# A nanobody against HypA

Our target was the hydrogenase maturation factor HypA from Suipraeoptans intestinalis.

Target sequence: MHELGIVFEIVKKLDEVVRQSGIDPSEIAEILLELGEASTIVPKYLKECWPAATDGTEFEHVEMEIQVVTATVRCKQCGKVYEYLNQGKVCPGCGSEACSIVTGREFYLKEIHLFYEEEEV

Starting nanobody, numbered sequentially along the chain: EVQLVESGGGLVQPGGSLRLSCAASGRTFSLYDMAWFRQAPGQEREFVAGISGLDGKTLYADSVRGRFTNSRDNSKNTLYLQMNSLRAEDTAVYYCAALRHIPIFPTDNPESWDYWGQGTLVTVSS

Here is the predicted structure of the unmutated complex.
């Protein structure tokens, strides 16, 4: 159910974009989301909830595609940027566990793909 | 390409007010989420206030809520930060930032923001 509220927010954002950009909703084939792997959002469940948010709207035909972004962090001790999940959660340069996130918390409406062309929003 | 230029910084007494401006140029301003960040000497850059490009909703760091007001004028491509009841701890270089993509939820992580201004110094001192 957490994902259900999220997909309703995505529809709201999509509706706002089409109103501001003048895109015809009937021309939209899919949306591309960018989602960080360090988020608590599960792509599979998000896609499963998508029809519930689009049913009965101008976006009922719109497919959802998700591009996952690798989680990277910066070591607070030495400044090295490394992949958090692949490195066993410690800095490969100095062994510190103190880090701050650089990527992996993204959640964007990245692109709206039309049946004939891409529109970057 | 987006270029951001901050202005309005200066010296002000505690309890005083300043209004910062961020002039944006380049691509469509009205779709970008915009934010103010600040950096005090020896500290990491921290989120101050954000405003959504699509619906104009604002988000504030707890330390400034109720004292600062973030707003934008799309006809002038300008982001504003009205800072009231200023305190010594508000002393910092203030940066304007813009986010290239449309976030589903707001982000306060400086590493997520794509475009930055050069900063404007705000000093709160007796």
């Amino acid at each position: 159910m957490h994902e259900l509220g999220i997909v309703f927010e995505i529809v709201k954002k999509l509706d706002e974009v089409v109103r501001q950009s003048g895109i015809d909703p009937s021309e939209i084939a899919e949306i591309l989301l960018e989602l960080g792997e360090a988020s608590t959002i599960v792509p599979k469940y998000l896609k499963e909830c998508w029809p519930a948010a689009t049913d009965g709207t101008e976006f009922e035909h719109v497919e959802m595609e998700i591009q996952v972004v690798t989680a990277t962090v910066r070591c607070k001790q030495c400044g090295k940027v490394y992949e958090y999940l692949n490195q066993g959660k410690v800095c490969p340069g100095c062994g510190s566990e103190a880090c701050s996130i650089v990527t992996g918390r993204e959640f964007y409406l990245k692109e709206i793909h039309l049946f004939y062309e891409e529109e970057e929003v | 390409e987006v270029q951001l230029v901050e202005s309005g910084g200066g010296l002000v007494q505690p309890g005083g007010s300043l209004r910062l401006s961020c002039a944006a140029s380049g691509r469509t301003f009205s779709l970008y989420d915009m934010a103010w960040f600040r950096q005090a000497p020896g500290q990491e850059r921290e989120f101050v206030a954000g405003i959504s490009g699509l619906d104009g909703k604002t988000l504030y760091a707890d330390s400034v809520r109720g004292r600062f007001t973030n707003s934008r004028d799309n006809s002038k491509n300008t982001l504003y930060l009205q800072m009231n009841s200023l305190r010594a701890e508000d002393t910092a270089v203030y940066y304007c930032a813009a986010l290239r993509h449309i976030p589903i939820f707001p982000t306060d992580n400086p590493e997520s923001w794509d475009y930055w201004g050069q900063g404007t110094l705000v000093t709160v001192s007796s």

Every structure here was modeled, and every verdict on binding is a prediction drawn from those models rather than a measurement.

## CDR3 and the target strand around Y108

We begin with L99V, in the nanobody's CDR3, which ranked worse than the starting design. The leucine had rested against the target's Y108, whereas the valine made no lasting contact with the target. The binder's S112 picked up a backbone hydrogen bond to Y108, but that evidently did not compensate. Valine is one carbon shorter and probably could not reach the ring. Leucine stayed.

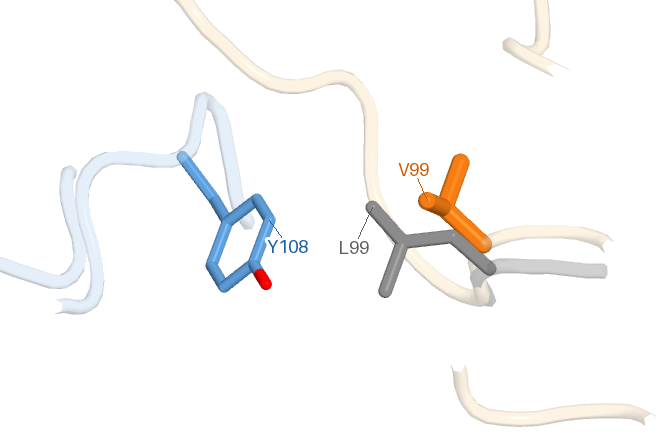
L99V beside the target's Y108, with the old side chain in gray, the new one in orange and target residues in blue. Throughout, dashed lines are the polar contacts of just the one model drawn; the description keeps to bonds found in a majority of the models.

Two residues along, H101E ranked better. The histidine had lain against the target's Y108 and K110. Glutamate kept both contacts and added a salt bridge to K110. The likely lesson is that a side chain already touching a lysine can gain from carrying the opposite charge, provided it keeps its packing. This variant became the current lead.

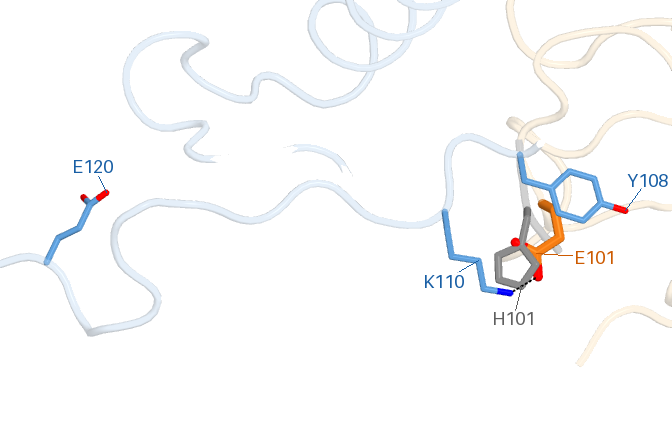
H101E with the target's Y108, K110 and E120.

The pair L54V+I102P ranked far worse than the current lead. The binder's L54, in CDR2, had touched E16 and V17 on the target's helix and made a backbone hydrogen bond to Q20. Its I102, in CDR3, had been hydrogen bonded, backbone to backbone, with the target's L109.

The variant could not be placed reliably on the target, so there were no new contacts to read. Proline lacks an amide hydrogen and restricts the backbone, which makes it a plausible threat to that pairing. But valine also shortened the side chain facing the helix, and we cannot separate the two effects. Neither mutation was kept.

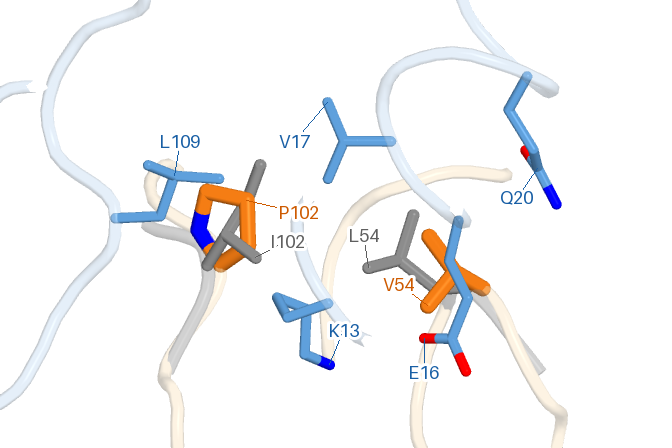
L54V+I102P with the target's K13, E16, V17, Q20 and L109.

P103G+E111N also ranked far worse, and it too gave no trustworthy complex. In the current lead, the binder's P103 leaned on the target's Y108, while its E111 formed a salt bridge with the target's R74 and touched V102. Glycine may have loosened the loop as well as removing a contact, and asparagine gave up the charge needed for a salt bridge. Either or both could have been responsible, and both were dropped.

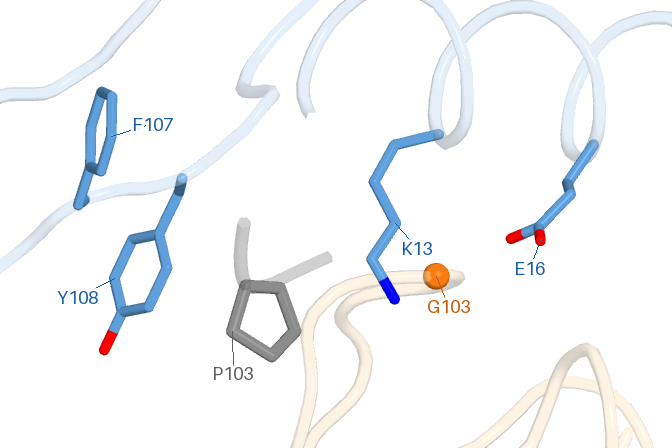
P103G, laid onto the earlier design's pose, with the target's K13, E16, F107 and Y108.

Back at binder position 101, E101R ranked worse. Arginine still lay against the target's Y108, but both the salt bridge and the packing with K110 were gone, as we might expect of two positive side chains. So glutamate had outranked both histidine and arginine here, which suggests that complementing the lysine's charge mattered. E101 remained.

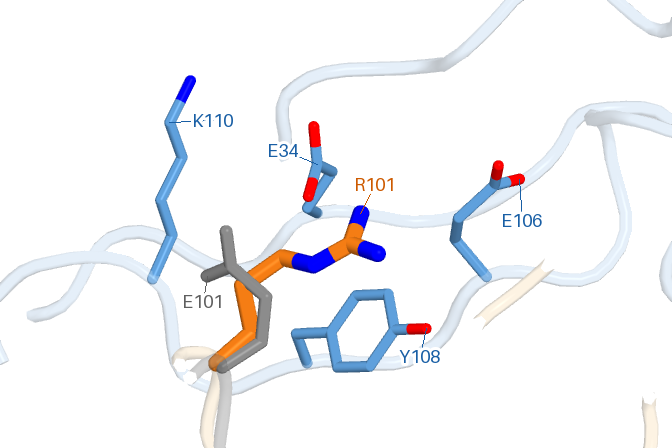
E101R with the target's E34, E106, Y108 and K110.

## The target helix and the R105 loop

With L54I, the ranking stayed about the same. Isoleucine preserved the leucine's contacts with the target's E16 and V17, along with the backbone hydrogen bond to Q20. It also reached the target's K13, and the binder's neighboring D55 formed a salt bridge with that lysine. The contacts do not explain why these additions brought no gain. The position seemed to accept either hydrophobic isomer, and the current lead kept its leucine.

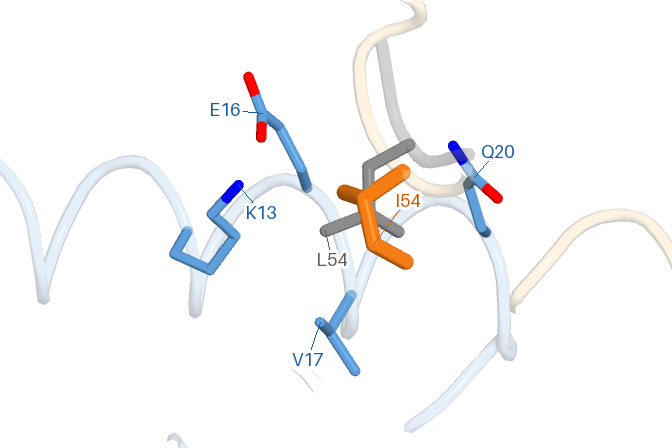
L54I with the target's K13, E16, V17 and Q20.

Y32H+N109Y ranked better than the current lead and replaced it. Binder position 32, in CDR1, had no persistent contact with the target as either tyrosine or histidine. In CDR3, N109 had only grazed the target's I101 and V102, whereas the new tyrosine settled against R105 in a target loop. The binder's E111 now formed a salt bridge with that same arginine.

An aromatic ring is a good partner for arginine's flat, charged end, so the tyrosine offers the more visible explanation. Still, the mutations came together, and an indirect contribution from H32 cannot be excluded. Both were carried forward.

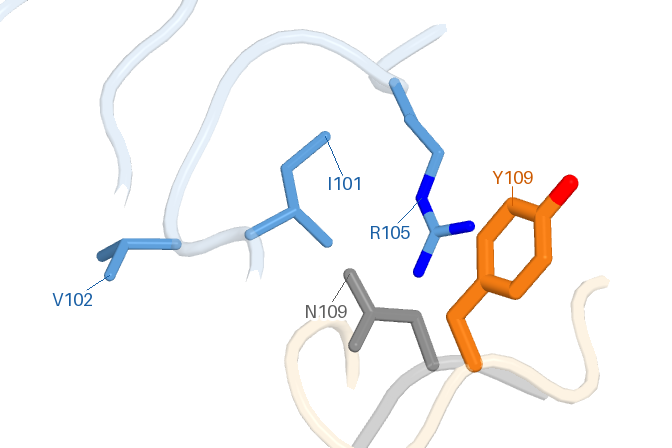
N109Y with the target's I101, V102 and R105.

D55N, in CDR2, left the ranking essentially unchanged. The aspartate had sat close to the target's E16, one negative charge beside another, and asparagine replaced that arrangement with a hydrogen bond to E16. On paper this was a tidy repair. Perhaps water had already softened the repulsion, though the contacts do not settle the matter. D55 stayed in the current lead.

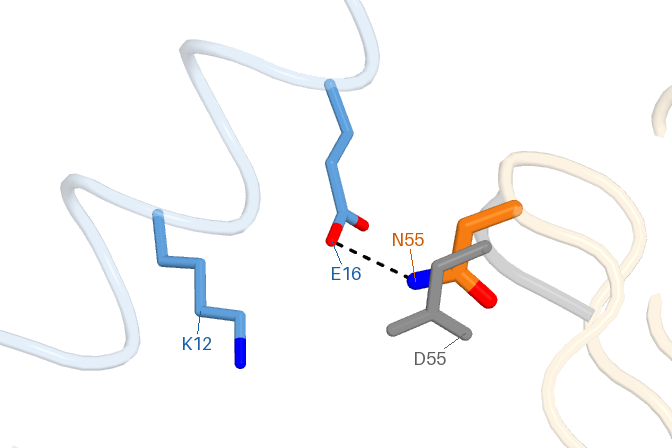
D55N with the target's K12 and E16.

A worse ranking followed Y109L. Leucine touched the target's R105 just as the binder's tyrosine had, so the contact partner alone does not account for the difference. A reasonable inference is that the broad aromatic face suited arginine better than a branched aliphatic chain did. The tyrosine was retained.

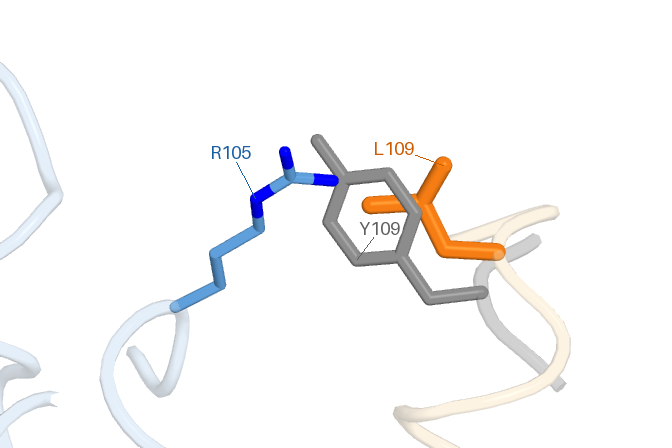
Y109L beside the target's R105.

## The middle of CDR3, between helix and strand

I102V+I104W ranked far worse, and no dependable binding pose emerged. Consider what these two binder residues had been doing. I102 touched the target's V17 and paired its backbone with L109. I104 nestled among the target's E9, I10 and K13 on the helix and F107, Y108 and L109 on the strand, with a backbone hydrogen bond to F107.

Together they tied CDR3 to both elements. Tryptophan may have been too bulky for so enclosed a site, but valine also trimmed position 102, and this variant alone could not apportion the loss. It was set aside.

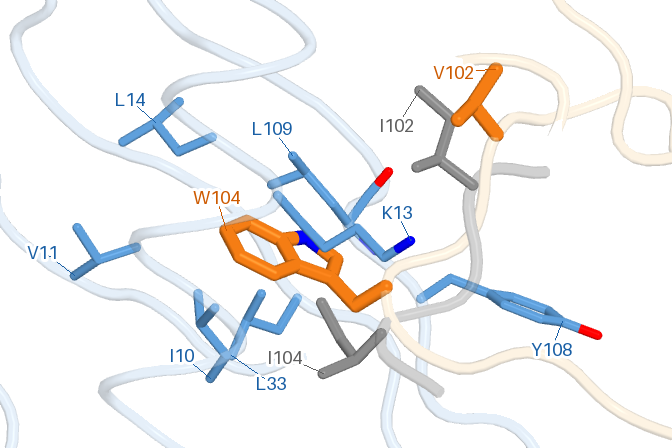
I102V+I104W, laid onto the earlier design's pose, with target residues including I10, K13, L33, Y108 and L109.

L54I+I104W likewise ranked far worse and was discarded. Once more the model offered no reliable pose in which to follow the binder's L54 contacts with the helix or its I104 contacts between helix and strand. This time, however, we had a useful comparison, because L54I alone had made little difference in an earlier lead. That points to I104W as the main cause, probably because the large, rigid ring could not fit while the backbone stayed paired with the target's F107.

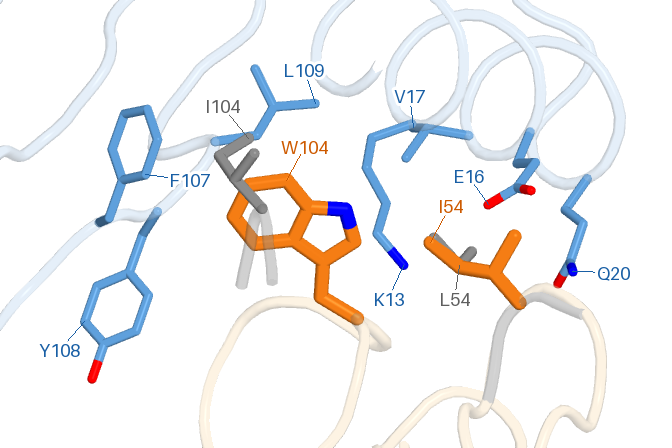
L54I+I104W, laid onto the earlier design's pose, with the target's K13, E16, V17, Q20, F107, Y108 and L109.

## The flanks of CDR3

E111D ranked worse than the current lead. The binder's glutamate had packed against the target's I101 and formed a salt bridge with R105. Aspartate only brushed I101, and the salt bridge disappeared. The charge was the same but the side chain was one methylene shorter, so reach appears to have been the problem. Glutamate stayed.

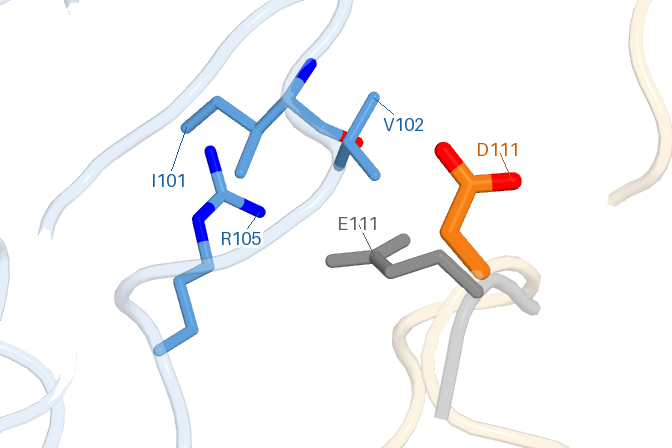
E111D with the target's I101, V102 and R105.

Next door, S112L ranked better. The binder's serine had made only a glancing contact with the target's Y108, while leucine lay against R105 and E106 in the target loop. Those residues are charged at their tips, but their stems offer nonpolar surface, which leucine probably covered. This variant became the current lead.

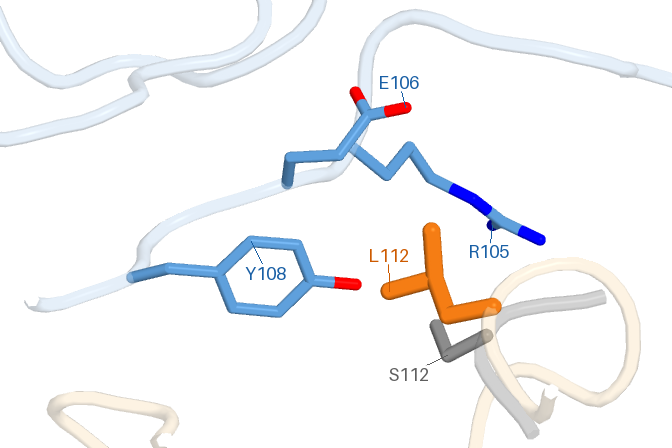
S112L with the target's R105, E106 and Y108.

At the same position, L112F ranked far worse. Phenylalanine still touched the target's R105 and E106, and the binder's Y109 even gained a hydrogen bond to R105. However, the binder's E111 lost its salt bridge to that arginine, and its I102 lost contact with the target's V17. The larger ring seems to have shifted the loop's fit, with effects well beyond its own neighbors. Leucine, intermediate in size between serine and phenylalanine, was kept.

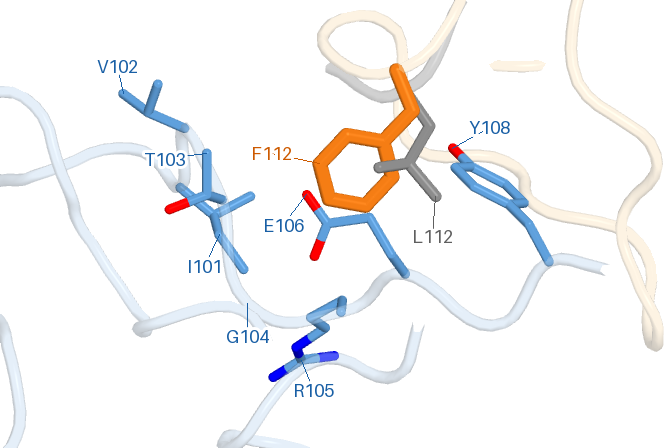
L112F with target residues I101 through E106 and Y108.

E101Y+F105E ranked worse. The tyrosine at binder position 101 kept contact with the target's Y108 and K110 and added packing and a hydrogen bond with E120, but the salt bridge to K110 was lost. The binder's F105 had covered the target's I6, E9 and F107, whereas glutamate retained only F107.

Elsewhere, the binder's R100 gained a salt bridge with the target's E120, and its I102 exchanged the target's V17 for V121. The binder's P103 and I104 lost their contacts with the target's Y108 and E9, respectively. It looks as though the loop drew away from the helix, and a carboxylate would be a poor match for the target's I6 and E9. With both mutations present, though, neither can take the blame alone. The current lead was unchanged.

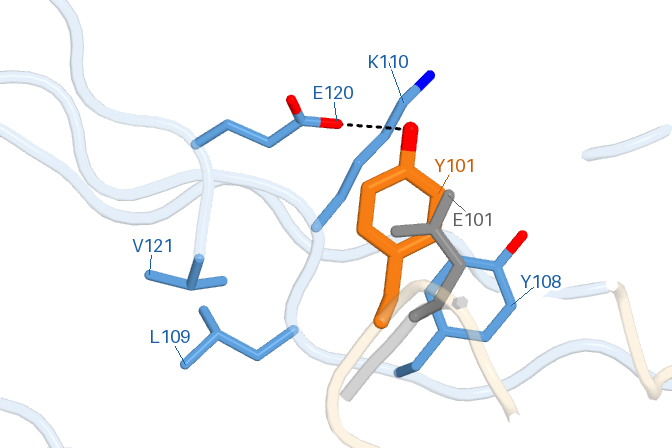
E101Y with the target's Y108, L109, K110, E120 and V121.

## The whole interface

The best design overall was Y32H+H101E+N109Y+S112L. It ranked far better than the starting nanobody, and its interface was predicted with confidence.

Final sequence: EVQLVESGGGLVQPGGSLRLSCAASGRTFSLHDMAWFRQAPGQEREFVAGISGLDGKTLYADSVRGRFTNSRDNSKNTLYLQMNSLRAEDTAVYYCAALREIPIFPTDYPELWDYWGQGTLVTVSS

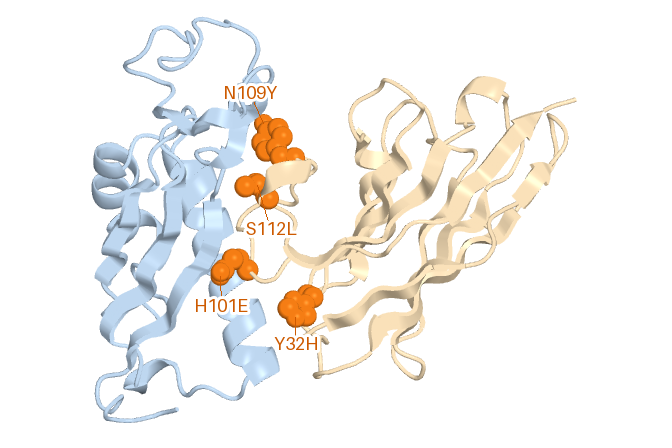
The whole final complex, with the target in pale blue, the binder in pale orange and the side chains that differ from the start as orange spheres.

So what did this target want? The predictions favored a CDR3 whose backbone paired with the target's strand, binder I102 with L109 and binder I104 with F107. They favored isoleucine at 104, tucked between helix and strand. Around it, the binder's P103 rested on the target's Y108 and its F105 covered I6, E9 and F107, although these two, like I102, were only changed alongside other mutations. Leucine was preferred to valine at binder position 99.

On the flanks, the predictions favored glutamate at binder position 101, facing the target's K110, and a cluster around the target's R105: an aromatic ring at 109, a full-length glutamate at 111 and a medium-sized hydrophobic side chain at 112. CDR2 was more forgiving, accepting leucine or isoleucine at 54 and aspartate or asparagine at 55. The final model also had the binder's L31 against the target's Q20 and its framework E44 in a salt bridge with the target's K76, neither of which was tested.

The predictions argued against tryptophan at binder position 104, phenylalanine at 112, a positive charge at 101, and shorter side chains at 99 and 111. More tentatively, they also cautioned against proline at 102, glycine at 103 and an acid at 105.